# A nanobody against an acidic surface of a putative *Nocardia farcinica* toxin

The surface this binder covers is mostly acidic. A helix lines up several aspartates and glutamates with small alanine and serine side chains between them, and a nearby loop adds another aspartate. Arginines and a few greasy leucines sit around the edges. The protein is a putative toxin from *Nocardia farcinica*, and the sequence shown may be one domain of it. The binder is a nanobody, a single antibody domain that reaches its target mainly through three loops, CDR1, CDR2 and CDR3.

Both the structures and the verdicts on binding here are computed: each verdict is read from a predicted interface, and none comes from a measurement.

Target sequence: MQAKESFVGDSGKRRIPDDIDHGQSRLIEVKNVREQRLTEQIADDLSYCEDRGYEFVLITDDNTIIHHSLQALIDQGRIKHVKMDLQS

Starting nanobody sequence: QVQLQESGGGLVQPGGSLRLSCAASGTIVSLRSMGWYRQAPGKERELVASIYRTGVLIYAESVEGRFTISRDNVKNTLYLQMNSLKPEDTAMYYCRDERSGSWGQGTQVTVSS

Here is the predicted structure of the unmutated complex.
Amino acid sequence: MQAKESFVGDSGKRRIPDDIDHGQSRLIEVKNVREQRLTEQIADDLSYCEDRGYEFVLITDDNTIIHHSLQALIDQGRIKHVKMDLQS
Amino acid sequence: QVQLQESGGGLVQPGGSLRLSCAASGTIVSLRSMGWYRQAPGKERELVASIYRTGVLIYAESVEGRFTISRDNVKNTLYLQMNSLKPEDTAMYYCRDERSGSWGQGTQVTVSS
Repeated sequence: MQAKESFVGDSGKRRIPDDIDHGQSRLIEVKNVREQRLTEQIADDLSYCEDRGYEFVLITDDNTIIHHSLQALIDQGRIKHVKMDLQS
Repeated sequence: QVQLQESGGGLVQPGGSLRLSCAASGTIVSLRSMGWYRQAPGKERELVASIYRTGVLIYAESVEGRFTISRDNVKNTLYLQMNSLKPEDTAMYYCRDERSGSWGQGTQVTVSS
């Protein structure tokens, strides 16, 4: 049985991303929500990744609305946004 | 050790503006994630805005579009520009160094006609 890895973010809160793949230098979060805003969780994950040179992959449903502040980070290439059909 | 000193609070009419300052020592503000919090009487302290060392900005929904968090690395100071103030913004405002958990002593903001 494999436990997910956690870290303490810059917010001071403990975070448990859906996956941290140290071999591929990648952190993955899956968000199946109607709208995804730029949250402390996402900011903590981003800081973790940028400190380590890791890729931050954010996976959302095809229909998820991305808040403009989060979209700005995606447009800058700081977060890799991947859309998937999470409803099926 | 981190020391934080808030200033700039006061009494202001609804619709008015205030700029809060948080002077820091024992840390470099641009290298830290910093936040503004507030506490009204009888309520829990709540996050108002934070600025990450990466430049990422977070706002509480109730203040988004009205408040702006910023910092001045030369003065080593965190700011909160508060526009379009409402009576419900009345609270003691605190700055915080998020990683260390250090708090300032607070500055009172009162919005009343």

Residues are numbered sequentially along each chain, not by an antibody scheme.

In the starting model, CDR2 does much of the work. The binder's Tyr52 lies over the target's Asp10, Ala43 and Asp44, and its Arg53 pairs with the target's Asp10 and Asp51. The binder's Val56 and Ile58 cover the greasy edge around the target's Leu38 and Leu73. From CDR3, the binder's Arg99 pairs with the target's Asp10. From the framework, the binder's Glu64 pairs with the target's Arg37.

## T54S

The binder's Thr54, in CDR2, packs against the target's Ser47, and its backbone hydrogen-bonds to the target's Arg78. Applied to the starting design, T54S is predicted to disfavor binding, so Thr54 stays. The model does not settle where Ser54 sits, so no new contacts can be read. Serine lacks threonine's methyl group, and the loss of that small packing surface may be the cause.

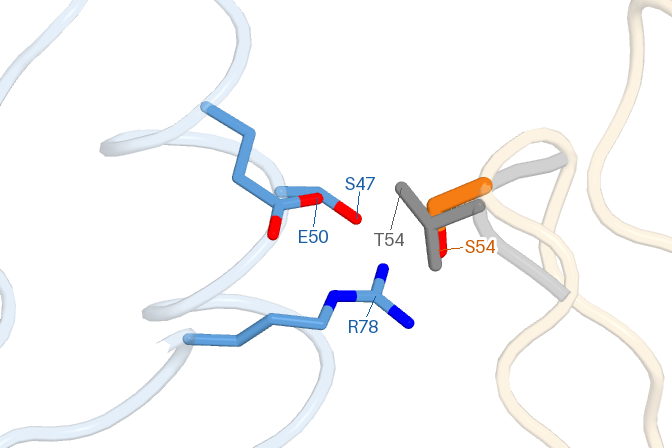
T54S, with the old side chain in gray, the new one in orange and the target's Ser47, Glu50 and Arg78 in blue. In every panel, a dashed line is a polar contact in that particular model; the text goes by what most predictions agree on, which may be fewer bonds.

## T54Y

The same threonine, with the same contacts to the target's Ser47 and Arg78, now becomes a large aromatic residue. Judged against the running best, the mutant's predicted hold on the target is neither firmer nor looser, and the edit is not kept. The position of Tyr54 is uncertain in the model, so the contacts do not say why the extra bulk makes so little difference.

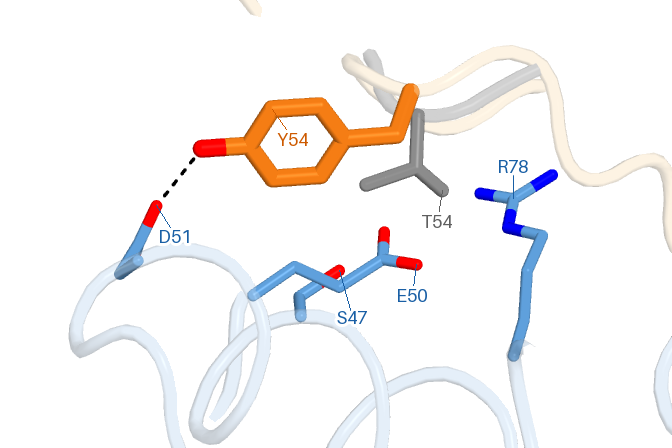
T54Y beside the target's Ser47, Glu50, Asp51 and Arg78.

## S33T

Ser33 of the binder, in CDR1, only grazes the target's Asp10. For binding to the target, S33T is predicted to be beneficial, and Thr33 joins the running best. The new side chain packs against the target's Asp10. Threonine keeps serine's hydroxyl and adds a methyl group, and that extra contact surface is a plausible reason for the gain.

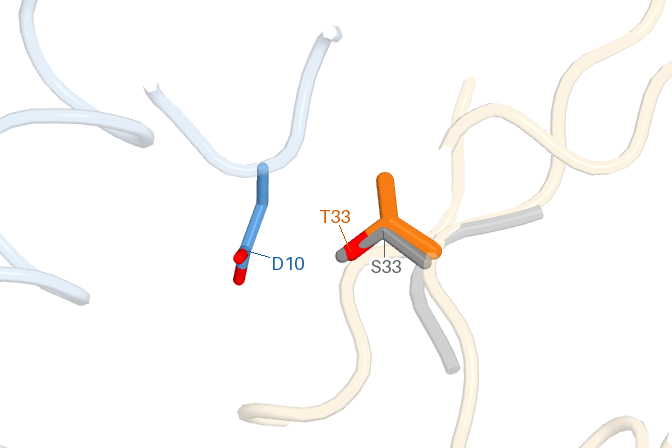
S33T beside the target's Asp10.

## R53P

The binder's Arg53, in CDR2, packs on the target's Asp10 and forms salt bridges with the target's Asp10 and Asp51. Applied to the running best, R53P is expected to disfavor binding, and Arg53 is retained. Pro53 has no reliable placement in the model. Proline carries no charge, so the likely cost is the loss of a positive partner for two target aspartates.

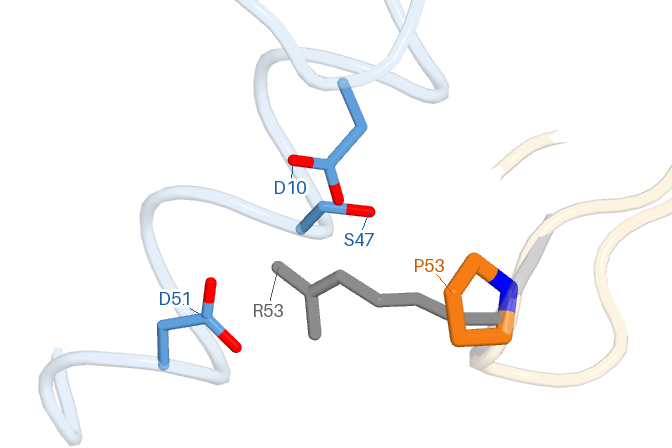
R53P beside the target's Asp10, Ser47 and Asp51.

## T33F/R53N

Two binder residues change together. Thr33 packs on the target's Asp10, while Arg53 packs there too and pairs with the target's Asp10 and Asp51. Judged against the running best, the double mutant's hold on the target is predicted to be far looser, and neither edit is kept. Neither new side chain is placed with confidence. Asparagine is neutral, so losing the arginine's charge probably contributes, but the share due to Phe33 cannot be separated.

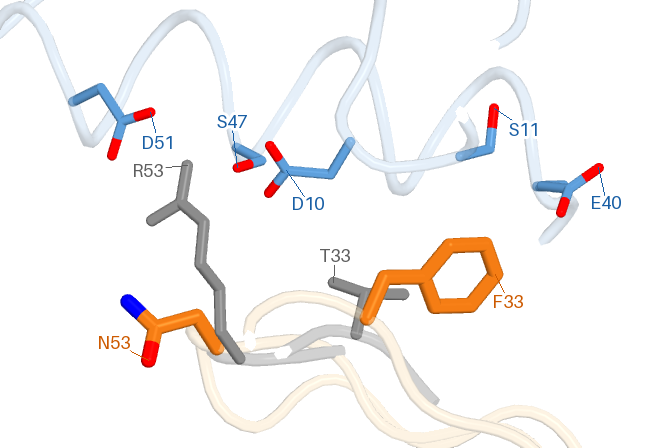
T33F/R53N beside the target's Asp10, Ser11, Glu40, Ser47 and Asp51.

## R53H/V56M

Again two CDR2 residues of the binder change: Arg53, with its salt bridges to the target's Asp10 and Asp51, and Val56, which packs on the target's Leu38 and Leu73. For binding to the target, the pair is predicted to be neutral, and the running best is unchanged. His53 hydrogen-bonds to the same two aspartates. Met56 keeps the target's Leu73, gives up Leu38, and adds Ala43, Leu46 and Ser47. The binder's Ile58 loses its packing on the target's Thr39. Histidine's polar contacts and methionine's wider reach may offset what is lost, though the pair does not show what either edit does alone.

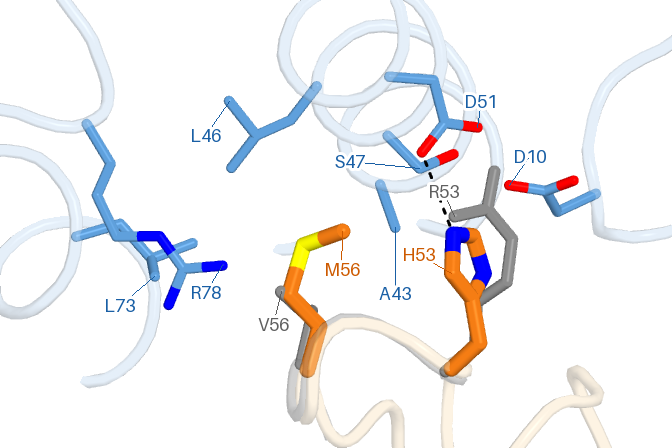
R53H/V56M beside the target's Asp10, Ala43, Leu46, Ser47, Asp51, Leu73 and Arg78.

## T54D

The binder's Thr54 still packs on the target's Ser47, with its backbone hydrogen-bonded to the target's Arg78. This edit puts a negative charge there. Applied to the running best, T54D is predicted to disfavor binding, and it is dropped. The model gives no dependable position for Asp54. The target's Glu50 lies close by, so repulsion between like charges is a reasonable suspicion.

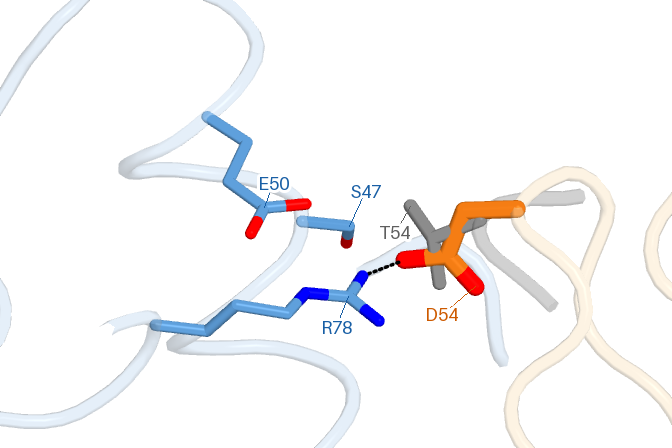
T54D beside the target's Ser47, Glu50 and Arg78.

## E98G

Glu98 of the binder, in CDR3, packs on the target's Ser11 and sits close to the target's Glu40, which has the same charge. Judged against the running best, the E98G mutant's hold on the target is predicted to be firmer, and Gly98 is carried forward. The glycine itself only skims the target's Asp10, Ser11 and Gly12. Elsewhere on the binder, Tyr37 gains a hydrogen bond to the target's Glu40, Glu64 one to His68, and Arg96 one to the backbone of Ser11, while Ile58 loses its packing on Leu38. Relief from the repulsion with Glu40 probably helps.

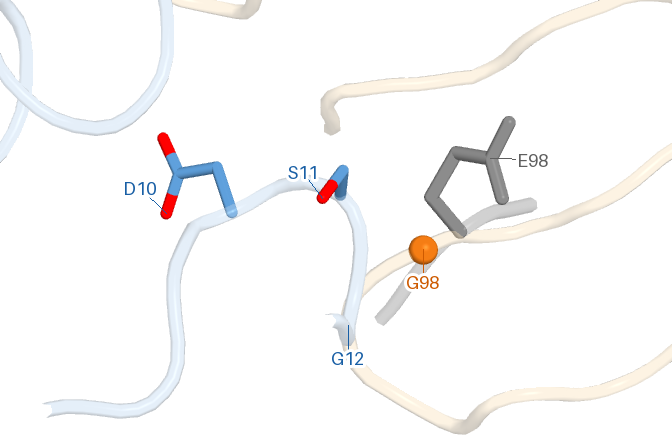
E98G beside the target's Asp10, Ser11 and Gly12.

## Y52S

The binder's Tyr52, at the heart of CDR2, packs on the target's Asp10, Ala43 and Asp44. It also hydrogen-bonds to the target's Asp44 and to the backbone of Glu40. For binding to the target, Y52S is predicted to be severely detrimental, and Tyr52 stays. Ser52 has no clear position in the model. Serine keeps a hydroxyl but has no aromatic ring, so the loss of that broad packing surface is the likely problem.

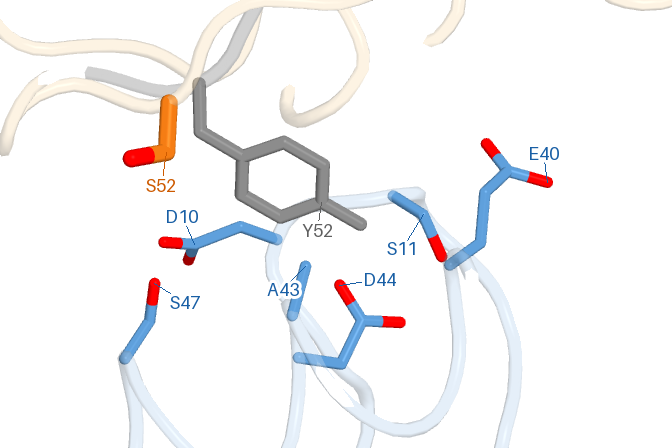
Y52S beside the target's Asp10, Ser11, Glu40, Ala43, Asp44 and Ser47.

## Y52L

Here the same tyrosine, with the same packing and hydrogen bonds, gives way to a greasy side chain. Applied to the running best, Y52L is predicted to disfavor binding strongly, and it goes no further. Leu52 is not placed with confidence either. Leucine offers some bulk but can form no side-chain hydrogen bonds, which suits a site lined with acidic groups poorly.

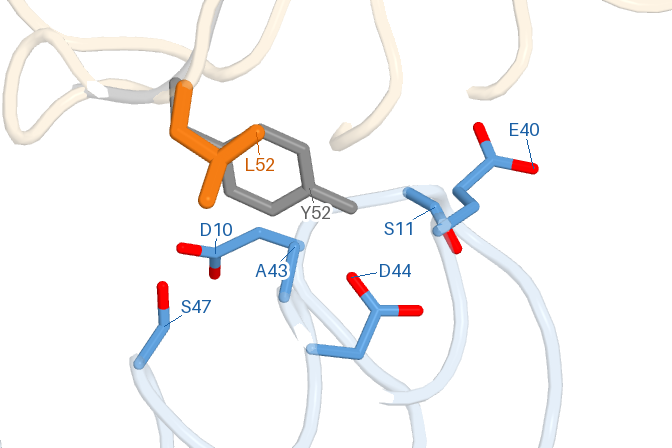
Y52L beside the target's Asp10, Ser11, Glu40, Ala43, Asp44 and Ser47.

## G98F

The binder's Gly98, in CDR3, just brushes the target's Asp10, Ser11 and Gly12. Judged against the running best, the G98F mutant's hold is predicted to be looser, and Gly98 remains. Phe98 does pack on those three target residues. The binder's Thr54 also regains its contacts with the target's Ser47 and Arg78, and Val56 packs on Leu73. In exchange, the binder's Tyr37 and Tyr52 lose their hydrogen bonds to the target's Glu40, and Arg53 no longer packs on Asp10. The new packing probably does not repay those polar losses.

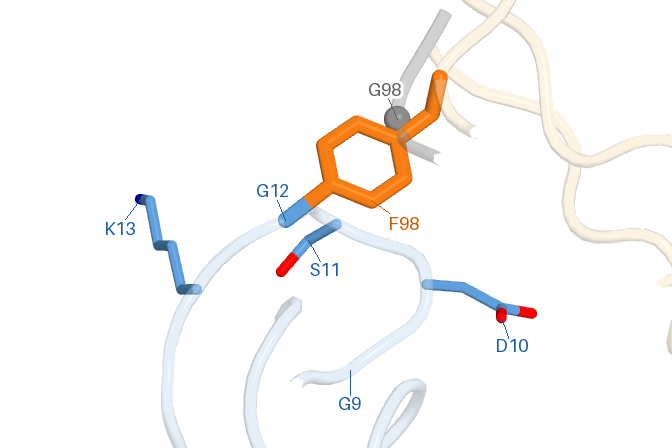
G98F beside the target's Gly9, Asp10, Ser11, Gly12 and Lys13.

## R96K

Arg96 of the binder, in CDR3, hydrogen-bonds to the backbone of the target's Ser11. For binding to the target, R96K is predicted to be beneficial, and Lys96 enters the running best. The lysine makes the same hydrogen bond and keeps the positive charge. The contacts therefore do not explain the gain.

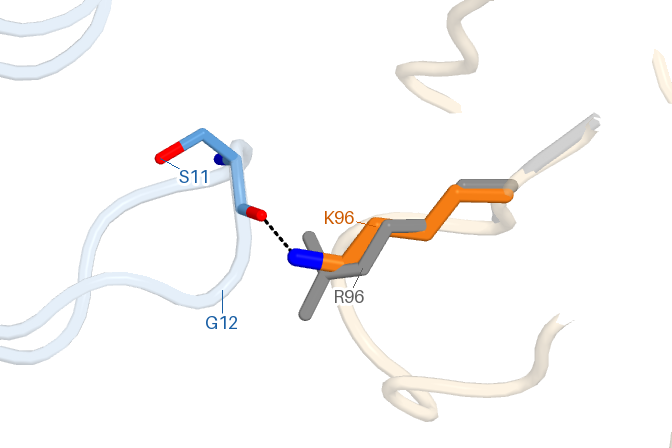
R96K beside the target's Ser11 and Gly12.

## R99Y

The binder's Arg99, also in CDR3, hydrogen-bonds to the backbone of the target's Val8, and it packs on and pairs with the target's Asp10. Applied to the running best, R99Y is predicted to disfavor binding, and Arg99 is kept. Tyr99 has little more than a glancing contact with Asp10. Without a positive charge it cannot form the salt bridge, which is the likeliest reason for the drop.

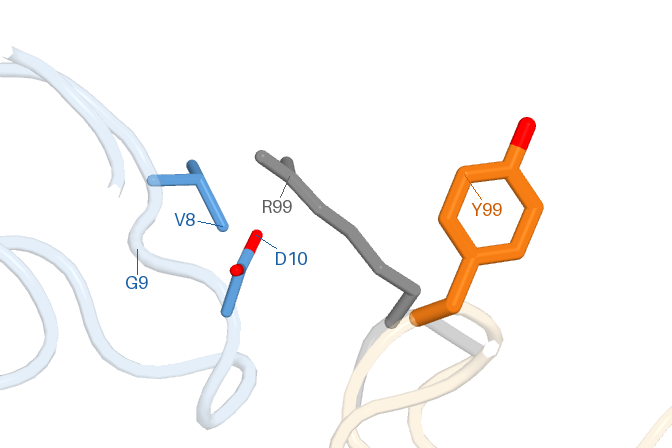
R99Y beside the target's Val8, Gly9 and Asp10.

## K96E

The binder's Lys96 holds the backbone of the target's Ser11 through a hydrogen bond. This edit reverses its charge. Judged against the running best, the K96E mutant's hold is predicted to be looser, and Lys96 stays. Glu96 has no lasting contact with the target. The binder's Thr33 also loses a hydrogen bond to the target's Asp10, and Ile58 its packing on Glu40. A negative side chain probably sits poorly beside so acidic a surface.

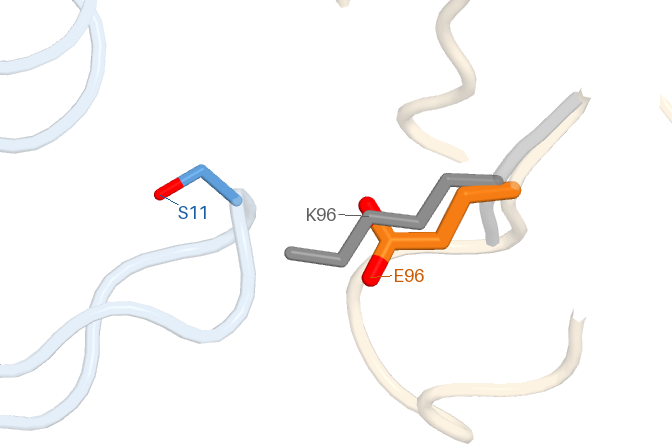
K96E beside the target's Ser11.

## Y52R

Tyr52 of the binder still packs on the target's Asp10, Ala43 and Asp44, with hydrogen bonds to Asp44 and the backbone of Glu40. The replacement is long and positively charged. For binding to the target, Y52R is predicted to be highly detrimental, and it is set aside. Arg52 packs on the target's Ala43 and forms a salt bridge with Asp44, but the contacts with Asp10 and Glu40 are gone, as is the hydrogen bond from the binder's Thr33 to Asp10. One salt bridge seems not to make up for the aromatic ring and its other contacts.

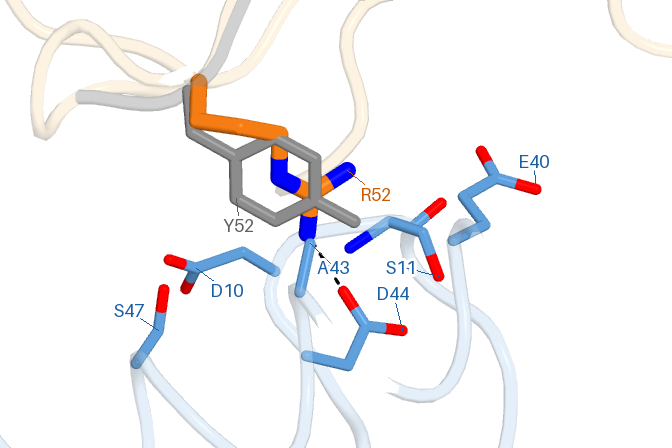
Y52R beside the target's Asp10, Ser11, Glu40, Ala43, Asp44 and Ser47.

## I58V

The binder's Ile58, at the end of CDR2, packs on the target's Leu38, Thr39, Glu40 and Ala43. Applied to the running best, I58V is predicted to favor binding, and Val58 is carried forward. The shorter side chain keeps all of those neighbors except Ala43. The binder's Ser50 gains a hydrogen bond to the target's Glu40, while Thr33 loses its bond to Asp10 and Glu64 its bond to His68. With contacts both won and lost, the reason stays unclear.

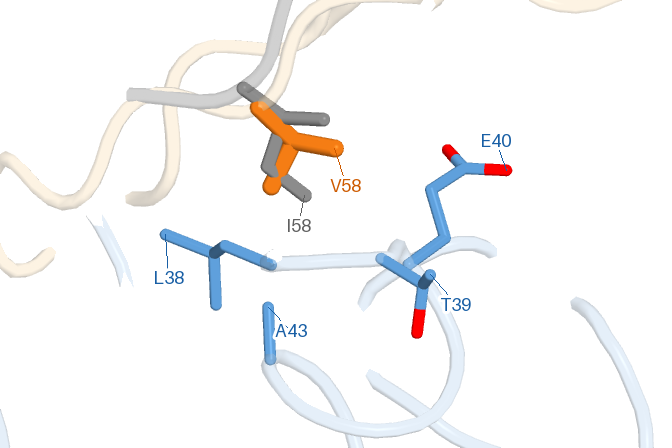
I58V beside the target's Leu38, Thr39, Glu40 and Ala43.

## I28D

Ile28 of the binder, in CDR1, has no steady contact with the target. Judged against the running best, the I28D mutant's hold on the target is predicted to be firmer, and Asp28 is adopted. The aspartate does not touch the target either, so the contacts leave this gain unexplained.

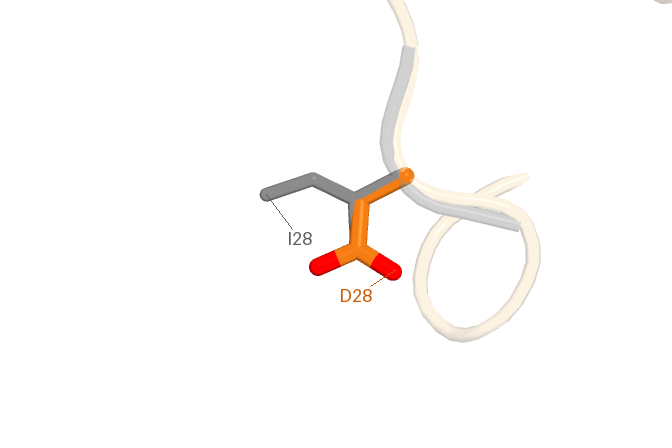
I28D, at a position with no target residue close enough to be drawn.

## V29I/T54N

The binder's Val29, in CDR1, does not reach the target, and its Thr54 by now only skims the target's Glu50 and Arg78. For binding to the target, the two edits together are predicted to be beneficial, and both are kept. Ile29 still makes no contact. Asn54 hydrogen-bonds to the target's Glu50, and its backbone bonds to Arg78. Asparagine is polar without being negative, so it may suit Glu50 well, but neither edit is tested alone and the credit cannot be assigned.

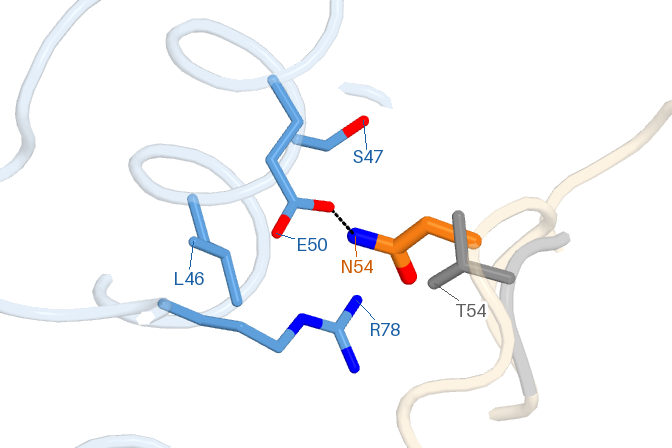
V29I/T54N, with the target's Leu46, Ser47, Glu50 and Arg78 near position 54.

## R99K

The binder's Arg99 hydrogen-bonds to the backbone of the target's Val8 and pairs with the target's Asp10. Applied to the running best, R99K is predicted to be binding-neutral, and Arg99 stays. Lys99 keeps the salt bridge and packs on Asp10, but gives up the bond to Val8. Keeping the positive charge probably preserves most of what matters here.

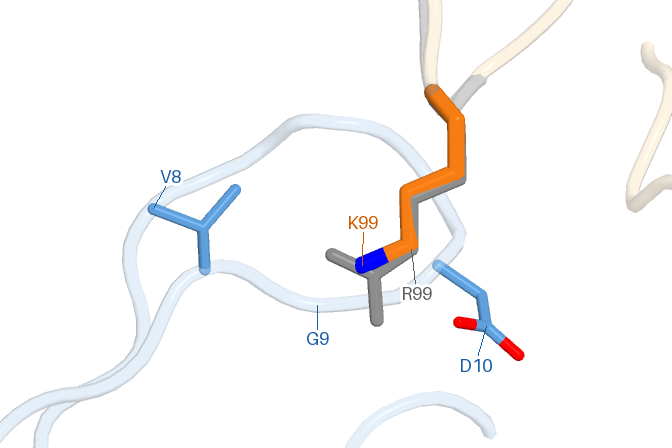
R99K beside the target's Val8, Gly9 and Asp10.

## The best design

The overall best is the running best after V29I/T54N. It carries S33T, E98G, R96K, I58V, I28D, V29I and T54N, and it is predicted to bind far better than the starting design.

Final nanobody sequence: QVQLQESGGGLVQPGGSLRLSCAASGTDISLRTMGWYRQAPGKERELVASIYRNGVLVYAESVEGRFTISRDNVKNTLYLQMNSLKPEDTAMYYCKDGRSGSWGQGTQVTVSS

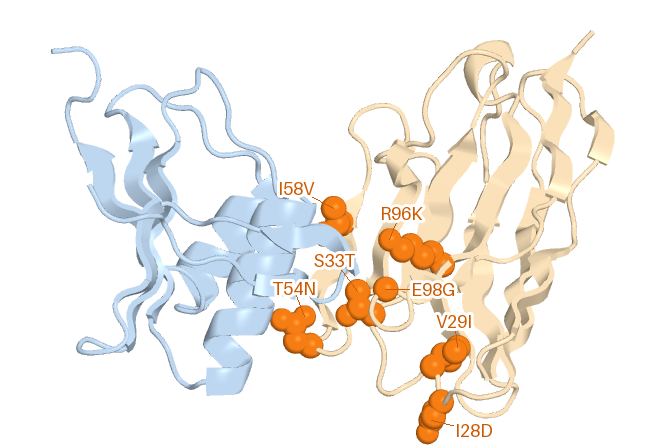
The whole final complex, with the target in pale blue, the binder in pale orange and the side chains that differ from the start as orange spheres.

## What this target wants from a binder

The predictions favor a tyrosine at binder position 52 above all. Serine, leucine and arginine each cost a great deal there, which suggests that the site needs the aromatic ring and its hydrogen bonds together.

Around that tyrosine, the target's acidic residues call for positive or neutral polar partners. At position 99, lysine does about as well as arginine opposite the target's Asp10, while tyrosine does worse. At position 53, arginine is a sound choice and proline a poor one. Histidine may serve, though it is tested only alongside V56M. At position 96, a positive side chain is favored, lysine over arginine, and glutamate is best avoided.

Small differences in size count too. Threonine is preferred to serine at 33, valine to isoleucine at 58, and glycine to either glutamate or phenylalanine at 98. At position 54, serine and aspartate look unfavorable and tyrosine neutral. Asparagine is promising, but it is untested apart from V29I.

The main thing to avoid is a negative charge facing the acidic helix and the loop around the target's Asp10. The rule applies to contact positions: Asp28, which touches nothing on the target, is predicted to help for reasons the model does not show.